The target is a putative transcriptional regulator from Thiovulum sp. ES, possibly a single domain of it.

Target sequence: MEQKEAKNEENLVKKTCRELGITQKELAEYFGVTPKAVSNWATQKHKLPTNFYFLIDLIKTQRKYNSLMNAINNH

Starting nanobody, numbered sequentially along the chain: QVQLQESGGGLVQPGGSLRLSCAASGSTVSDSVVGWYRQAPGKQREPVAISMRGGRTLYAEPVKGRFTISRDNAQNKVYLQMNSLKPEDTAVYYCWLIYPEEGGESWGQGTQVTVSS

The two are predicted to dock like this:
Amino acid sequence: MEQKEAKNEENLVKKTCRELGITQKELAEYFGVTPKAVSNWATQKHKLPTNFYFLIDLIKTQRKYNSLMNAINNH
Amino acid sequence: QVQLQESGGGLVQPGGSLRLSCAASGSTVSDSVVGWYRQAPGKQREPVAISMRGGRTLYAEPVKGRFTISRDNAQNKVYLQMNSLKPEDTAVYYCWLIYPEEGGESWGQGTQVTVSS
């Protein structure tokens, strides 16, 4: 069972928030759910949505697109 | 308990159109994150279209510009308008919902879409 290296068992919600540079409240806004729902995912009261990472990848892609368009339009 | 029932699937020629419908009970569509997923034979279930609370929509790249997700809050239904259908769109299409207060997830039973080629 146990990991041997200094691997930190980090829950996926917290890892995702760190990678995106956002709070769990902001993550809830992206998913269109309440902060309670995100907390339930983080504490495993509910499983993550089936394609959690797919939605996260779409969010990352959209943020890159928006940043590019803002730079182009606001030069 | 949220119950989802899809309808509107069928056999259609390439270039044709279909409109899928999902009737929801036990939850209010207007208050939920809803979407459509599909699974082709031998493949994993993949997202097609997602509608967030407040109306923001996200589409998988292969369907952008061809598919449109919408809601009918009065009838508590979700729709997927599928235009310019291609053989690679052949799959079982599933209605999907997240209950936003608790984060629970629900699935319909699926409806078959077959695009002949």
């Amino acid at each position: 069972m146990e990991q041997k290296e200094a691997k930190n068992e980090e829950n996926l919600v917290k890892k995702t928030c760190r990678e995106l540079g956002i709070t769990q409240k902001e993550l809830a806004e992206y998913f269109g759910v309440t902060p309670k729902a995100v907390s339930n995912w983080a504490t495993q009261k509910h499983k993550l949505p089936t394609n959690f990472y797919f939605l996260i990848d779409l969010i990352k892609t959209q943020r890159k697109y928006n940043s590019l368009m803002n730079a182009i339009n606001n030069h | 308990q949220v119950q989802l029932q899809e309808s509107g699937g069928g056999l259609v020629q390439p270039g044709g159109s279909l409109r899928l419908s999902c009737a929801a009970s036990g939850s209010t569509v207007s208050d939920s994150v809803v979407g459509w997923y599909r699974q082709a034979p031998g493949k994993q279930r993949e997202p097609v279209a997602i509608s967030m609370r407040g109306g923001r929509t996200l589409y998988a790249e292969p369907v952008k510009g061809r598919f449109t997700i919408s809601r009918d809050n009065a009838q508590n239904k979700v729709y997927l308008q599928m235009n310019s259908l291609k053989p690679e769109d052949t799959a079982v299409y599933y209605c999907w919902l997240i209950y936003p207060e608790e984060g629970g997830e629900s699935w319909g039973q699926g409806t078959q879409v077959t695009v002949s080629s």

All structures and binding outcomes here are computed predictions, not measurements.

## Candidate 1: position 104

With glycine 104 to leucine in CDR3, predicted recognition of the target is intact. Leucine rests against target His46, which glycine only grazes, while binder Glu102 loses its backbone hydrogen bond to that histidine. Gain and loss may cancel, and the starting design remains the baseline.

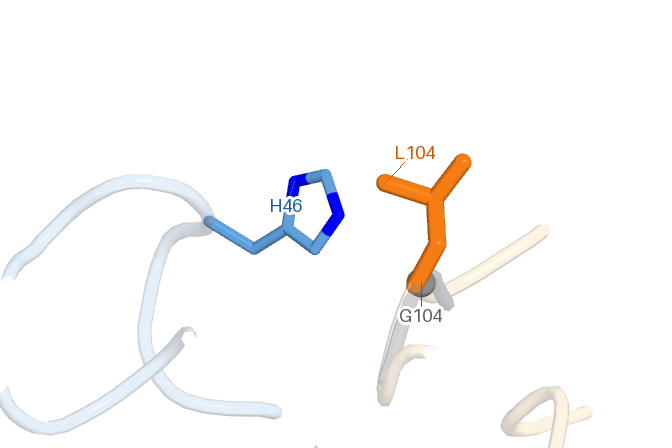
Glycine 104 to leucine beside target His46, with the old side chain gray, the new one orange and target residues blue. Only one of the repeated predictions is pictured each time, with dashes for its possible hydrogen bonds; only those that persist from model to model count as bonds in the text.

## Candidate 2: position 105

When glutamate 105 to leucine is introduced in CDR3, the modelled complex is weaker. Glutamate lies against target Pro49 and Thr50, hydrogen bonding to the threonine's side chain and backbone. Leucine cannot make those bonds, but the candidate has no reliable pose, so the cause is uncertain. It is dropped.

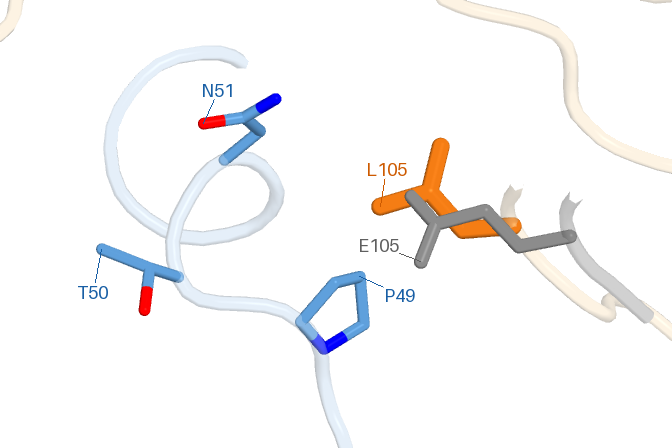
Glutamate 105 to leucine, with target Pro49, Thr50 and Asn51.

## Candidate 3: positions 53 and 102

The binder receives arginine 53 to tyrosine in CDR2 and glutamate 102 to glycine in CDR3. Predicted binding declines. In the baseline, Arg53 hydrogen bonds to the backbone of target Gly32, and the Glu102 backbone bonds to target Asn40 and His46. Glycine could loosen the loop, but no dependable pose emerges and neither mutation can be singled out. Both are discarded.

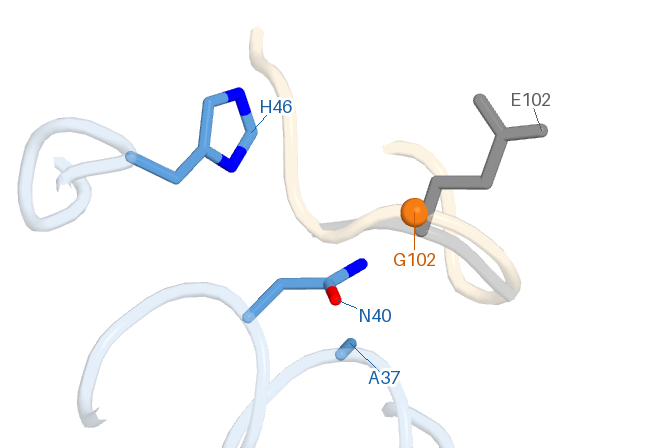
Glutamate 102 to glycine, with target Ala37, Asn40 and His46.

## Candidate 4: positions 98 and 104

The binder bearing isoleucine 98 to leucine and glycine 104 to asparagine, both in CDR3, is predicted to outperform the baseline by a wide margin. Where isoleucine meets target Pro49, leucine also reaches Val33 and Trp41, and binder Asn104 settles against target His46. Binder Glu102 gives up its bond to His46 but gains salt bridges to target Lys36 and Lys45 and a side-chain hydrogen bond to Asn40. The pair seems to seat the loop better, and becomes the baseline.

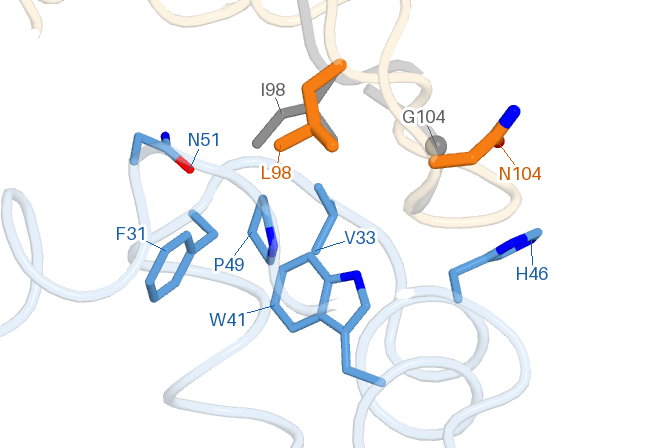
Isoleucine 98 to leucine and glycine 104 to asparagine, with target Val33, Trp41, His46 and Pro49.

## Candidate 5: positions 98 and 105

The candidate with leucine 98 to phenylalanine and glutamate 105 to aspartate behaves as a severely compromised binder in the prediction. Its placement is unresolved. Phenylalanine may crowd the space between target Val33, Trp41 and Pro49, or the shorter aspartate may fall short of target Thr50. Neither is kept.

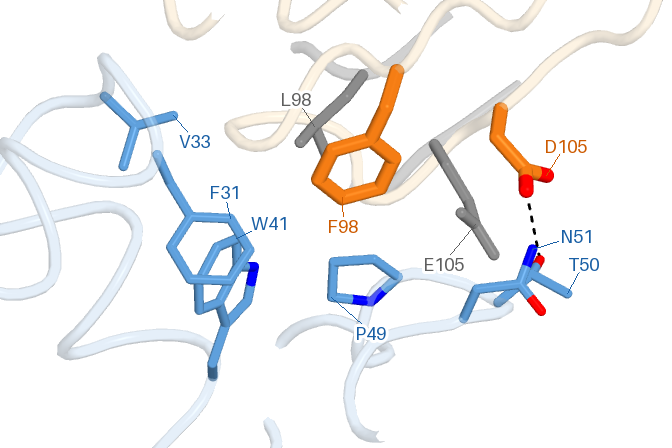
Leucine 98 to phenylalanine and glutamate 105 to aspartate, with target Val33, Trp41, Pro49 and Thr50.

## Candidate 6: position 32

Serine 32 to asparagine, in CDR1, is predicted to enhance affinity. Neither residue touches the target consistently. Elsewhere, binder Pro47 picks up target Asn51, while binder Val33 and Ile50 lose target Gly32 and Phe54, respectively. These shifts do not explain the gain. Asn32 joins the baseline.

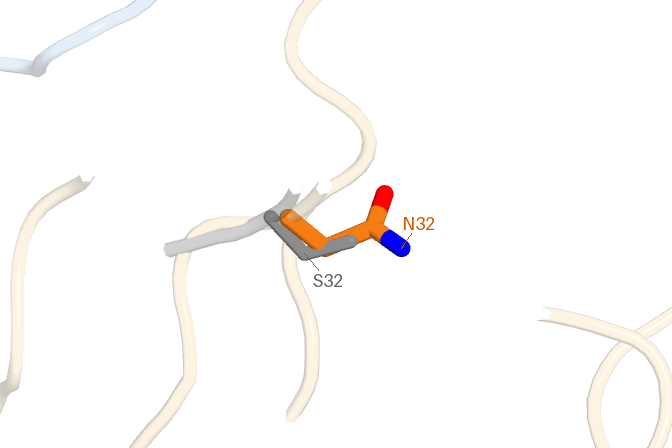
Serine 32 to asparagine, with no target residue near enough to draw.

## Candidate 7: positions 100 and 105

With proline 100 to tyrosine and glutamate 105 to tyrosine, both in CDR3, predicted recognition is essentially unchanged. Tyr100 keeps the backbone hydrogen bonds to target Thr34 and spreads across Gly32, Val33 and Thr34. Tyr105 lies on target Pro49 and Thr50 without glutamate's hydrogen bonds, so those bonds appear replaceable, perhaps offset by the added packing. The baseline stands.

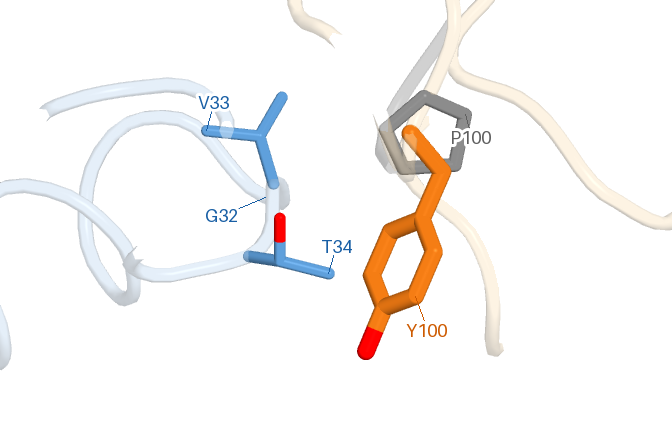
Proline 100 to tyrosine, with target Gly32, Val33 and Thr34.

## Candidate 8: positions 56 and 103

When arginine 56 to lysine in CDR2 and glycine 103 to methionine in CDR3 are introduced, the modelled complex is much weaker. Lysine touches target Tyr30 but loses arginine's hydrogen bond to its backbone. Methionine replaces glycine's backbone bond to target Trp41 with packing on Trp41, Pro49 and Phe52. The pose shifts, and binder Leu98 leaves target Val33. The added bulk may displace the loop, though lysine could also be responsible. Both are discarded.

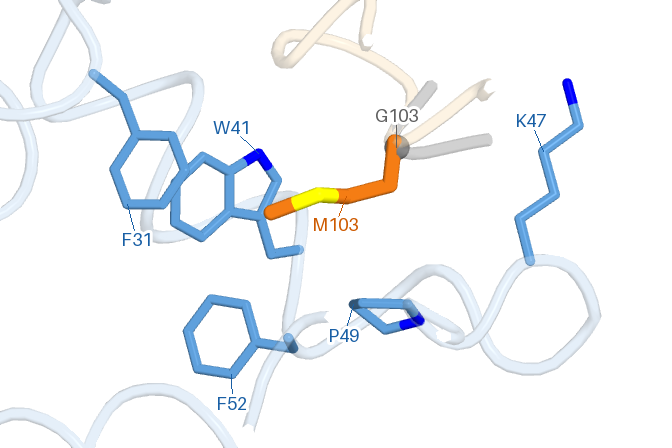
Glycine 103 to methionine near target Trp41, Pro49 and Phe52, with the old binder laid onto the new pose.

## Candidate 9: positions 100 and 105

The binder receives proline 100 to alanine and glutamate 105 to arginine. Predicted binding falls sharply, and no trustworthy pose is found. Alanine removes the ring that meets target Val33, while arginine reverses the charge beside target Thr50. Either could be at fault, and the baseline is retained.

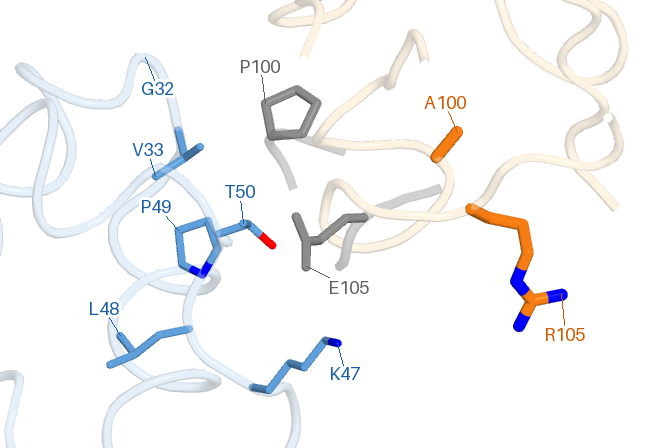
Proline 100 to alanine and glutamate 105 to arginine, laid onto the earlier pose, with target Val33, Pro49 and Thr50.

## Candidate 10: position 52

The binder bearing methionine 52 to phenylalanine, in CDR2, is predicted to outperform the baseline. Both side chains contact target Phe31, but a rigid aromatic ring plausibly fits it better than flexible methionine. Binder Val33 regains target Gly32, while binder Leu98 slips off target Pro49. Phe52 is carried forward.

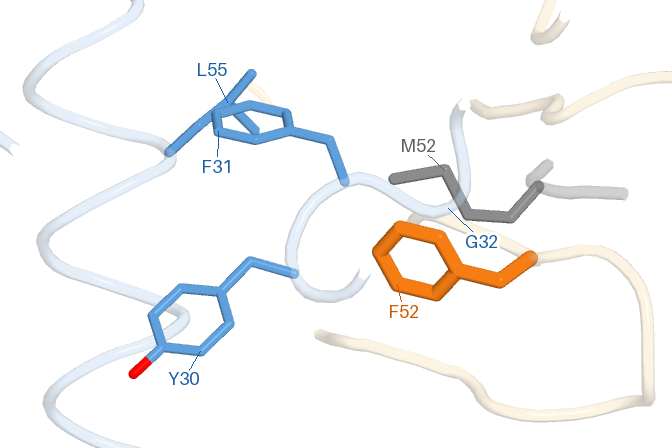
Methionine 52 to phenylalanine, with target Tyr30, Phe31, Gly32 and Leu55.

## Candidate 11: positions 98 and 102

The candidate with leucine 98 to valine and glutamate 102 to leucine is modelled as a far poorer binder. It has no convincing pose. Valine may be too short to reach target Val33 and Trp41, and leucine cannot form salt bridges with target Lys36 and Lys45. The contributions are inseparable, and neither mutation is kept.

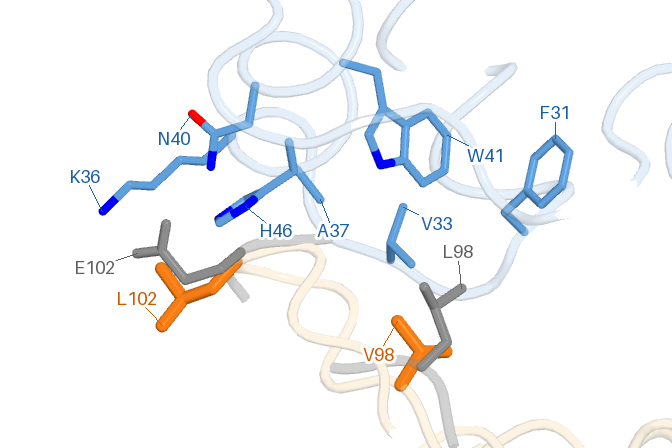
Leucine 98 to valine and glutamate 102 to leucine, laid onto the earlier pose, with target Val33, Lys36, Asn40 and Trp41.

## Candidate 12: positions 52 and 103

Phenylalanine 52 to isoleucine with glycine 103 to serine is predicted to reduce affinity greatly. Isoleucine only brushes target Tyr30, Phe31 and Gly32. Serine contacts target Trp41, hydrogen bonding through its side chain where glycine uses its backbone. Lost packing on Phe31, a disturbed CDR3 or both may explain the drop. The baseline stands.

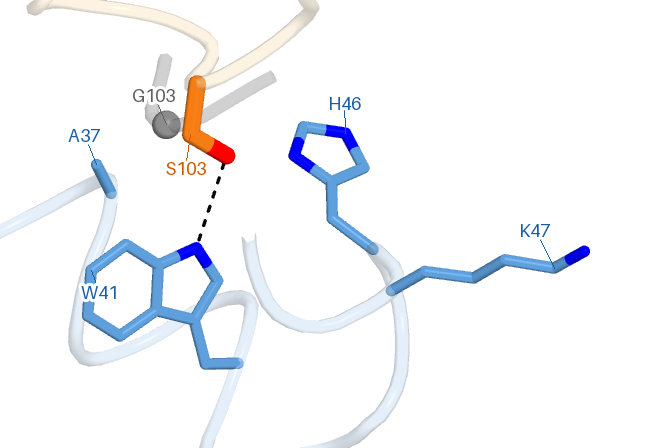
Glycine 103 to serine, with target Ala37, Trp41, His46 and Lys47.

## Candidate 13: positions 33 and 59

With valine 33 to isoleucine in CDR1 and tyrosine 59 to isoleucine in CDR2, predicted recognition is intact. Ile33 meets target Gly32 as valine does, and position 59 loses only a glancing contact with target Leu58. Both positions seem tolerant of these changes, but neither is adopted.

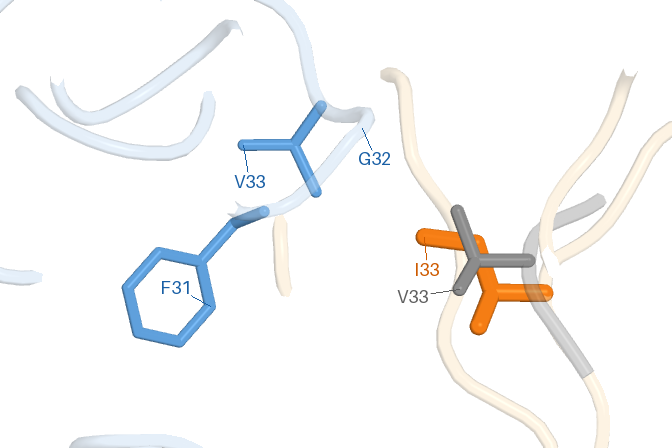
Valine 33 to isoleucine, with target Phe31, Gly32 and Val33.

## Candidate 14: position 58

When leucine 58 to lysine is introduced in CDR2, the modelled complex is weaker. The binder's leucine lies against target Leu58 and Gln62, whereas lysine keeps only the Leu58 contact. A charged side chain probably suits this largely nonpolar helix face less well, and leucine stays.

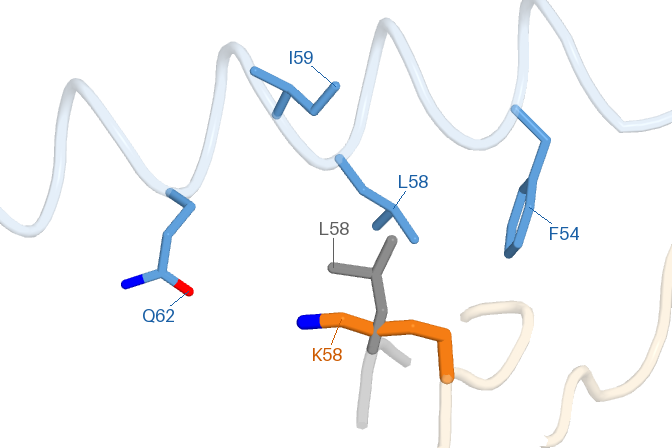
Leucine 58 to lysine, with target Phe54, Leu58, Ile59 and Gln62.

## Candidate 15: positions 50 and 100

The binder receives isoleucine 50 to methionine in CDR2 and proline 100 to alanine. Predicted binding improves. Isoleucine only skims target Leu55, whereas the longer methionine lies on Asn51 and Phe54. Alanine loses target Val33 but retains the backbone bonds to Thr34, and binder Phe52 now reaches target Leu55. Fuller hydrophobic packing may account for the gain, though neither mutation is tested alone. Both enter the baseline. Alanine's acceptance here casts suspicion on arginine in candidate 9.

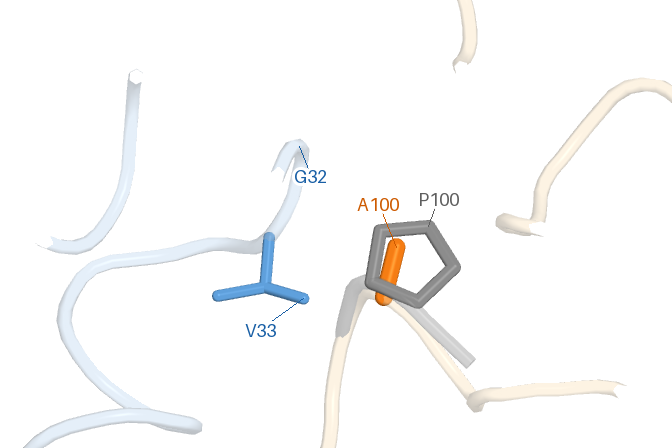
Proline 100 to alanine, with target Gly32 and Val33.

## Candidate 16: position 53

The binder bearing arginine 53 to serine is predicted to perform like the baseline. The hydrogen bond to the backbone of target Gly32 disappears with nothing replacing it, which suggests it contributes little. Arginine is retained.

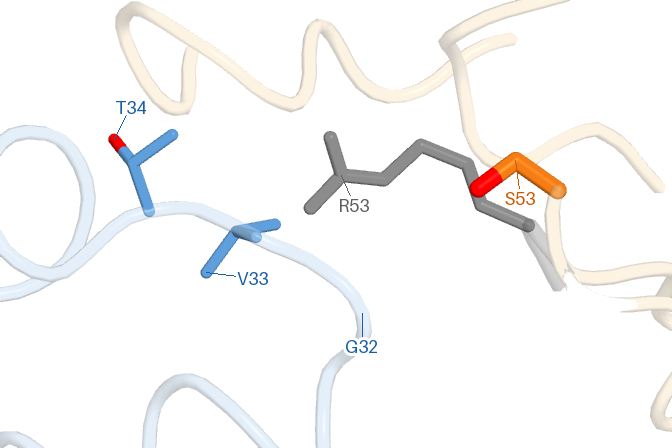
Arginine 53 to serine, with target Gly32, Val33 and Thr34.

## Candidate 17: position 53

The candidate with arginine 53 to lysine is modelled as equivalent to the baseline. Lysine keeps the positive charge but makes no lasting target contact. Together with serine, this implies that neither the charge nor the bond to target Gly32 is essential. The baseline is unchanged.

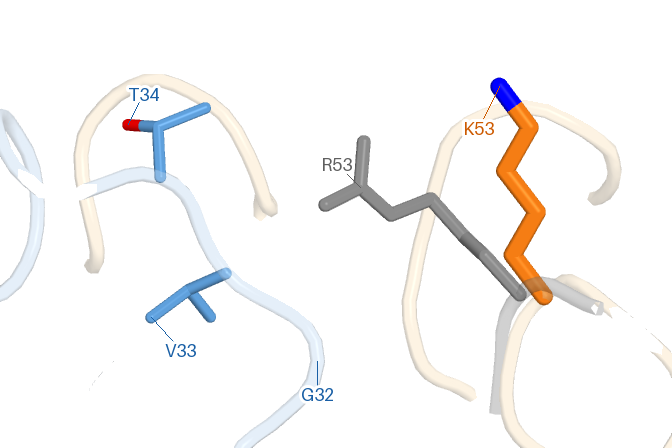
Arginine 53 to lysine, with target Gly32, Val33 and Thr34.

## The final design

Candidate 15 is the best overall, with a confidently modelled interface and far better predicted binding than the start. It carries Asn32, Met50, Phe52, Leu98, Ala100 and Asn104.

Final sequence: QVQLQESGGGLVQPGGSLRLSCAASGSTVSDNVVGWYRQAPGKQREPVAMSFRGGRTLYAEPVKGRFTISRDNAQNKVYLQMNSLKPEDTAVYYCWLLYAEEGNESWGQGTQVTVSS

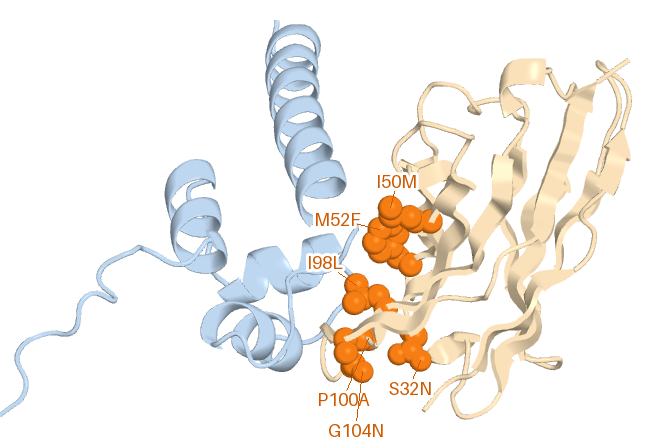
The final complex, with the target pale blue, the binder pale orange and side chains that differ from the start as orange spheres.

## What the target wants

The predictions favor hydrophobic CDR2 side chains against target Phe31, Phe54, Leu55 and Leu58: phenylalanine at binder position 52, leucine at 58 and probably methionine at 50. Asparagine at binder position 32 helps for reasons the contacts leave unclear.

In CDR3, they favor Leu98 against target Val33, Trp41 and Pro49, together with Asn104 on target His46. Binder Glu102 supplies negative charge for target Lys36 and Lys45, Gly103 bonds through its backbone to target Trp41, and Glu105 bonds to target Thr50. Position 100 holds target Thr34 through its backbone and accommodates varied side chains, while position 53 accepts serine or lysine.

The predictions argue against lysine at binder position 58 and leucine at 105. With less certainty, since these mutations come only in pairs, they also discourage phenylalanine or valine at 98, isoleucine at 52, lysine at 56, loss of the charge at 102, a side chain at 103, and aspartate or arginine at 105.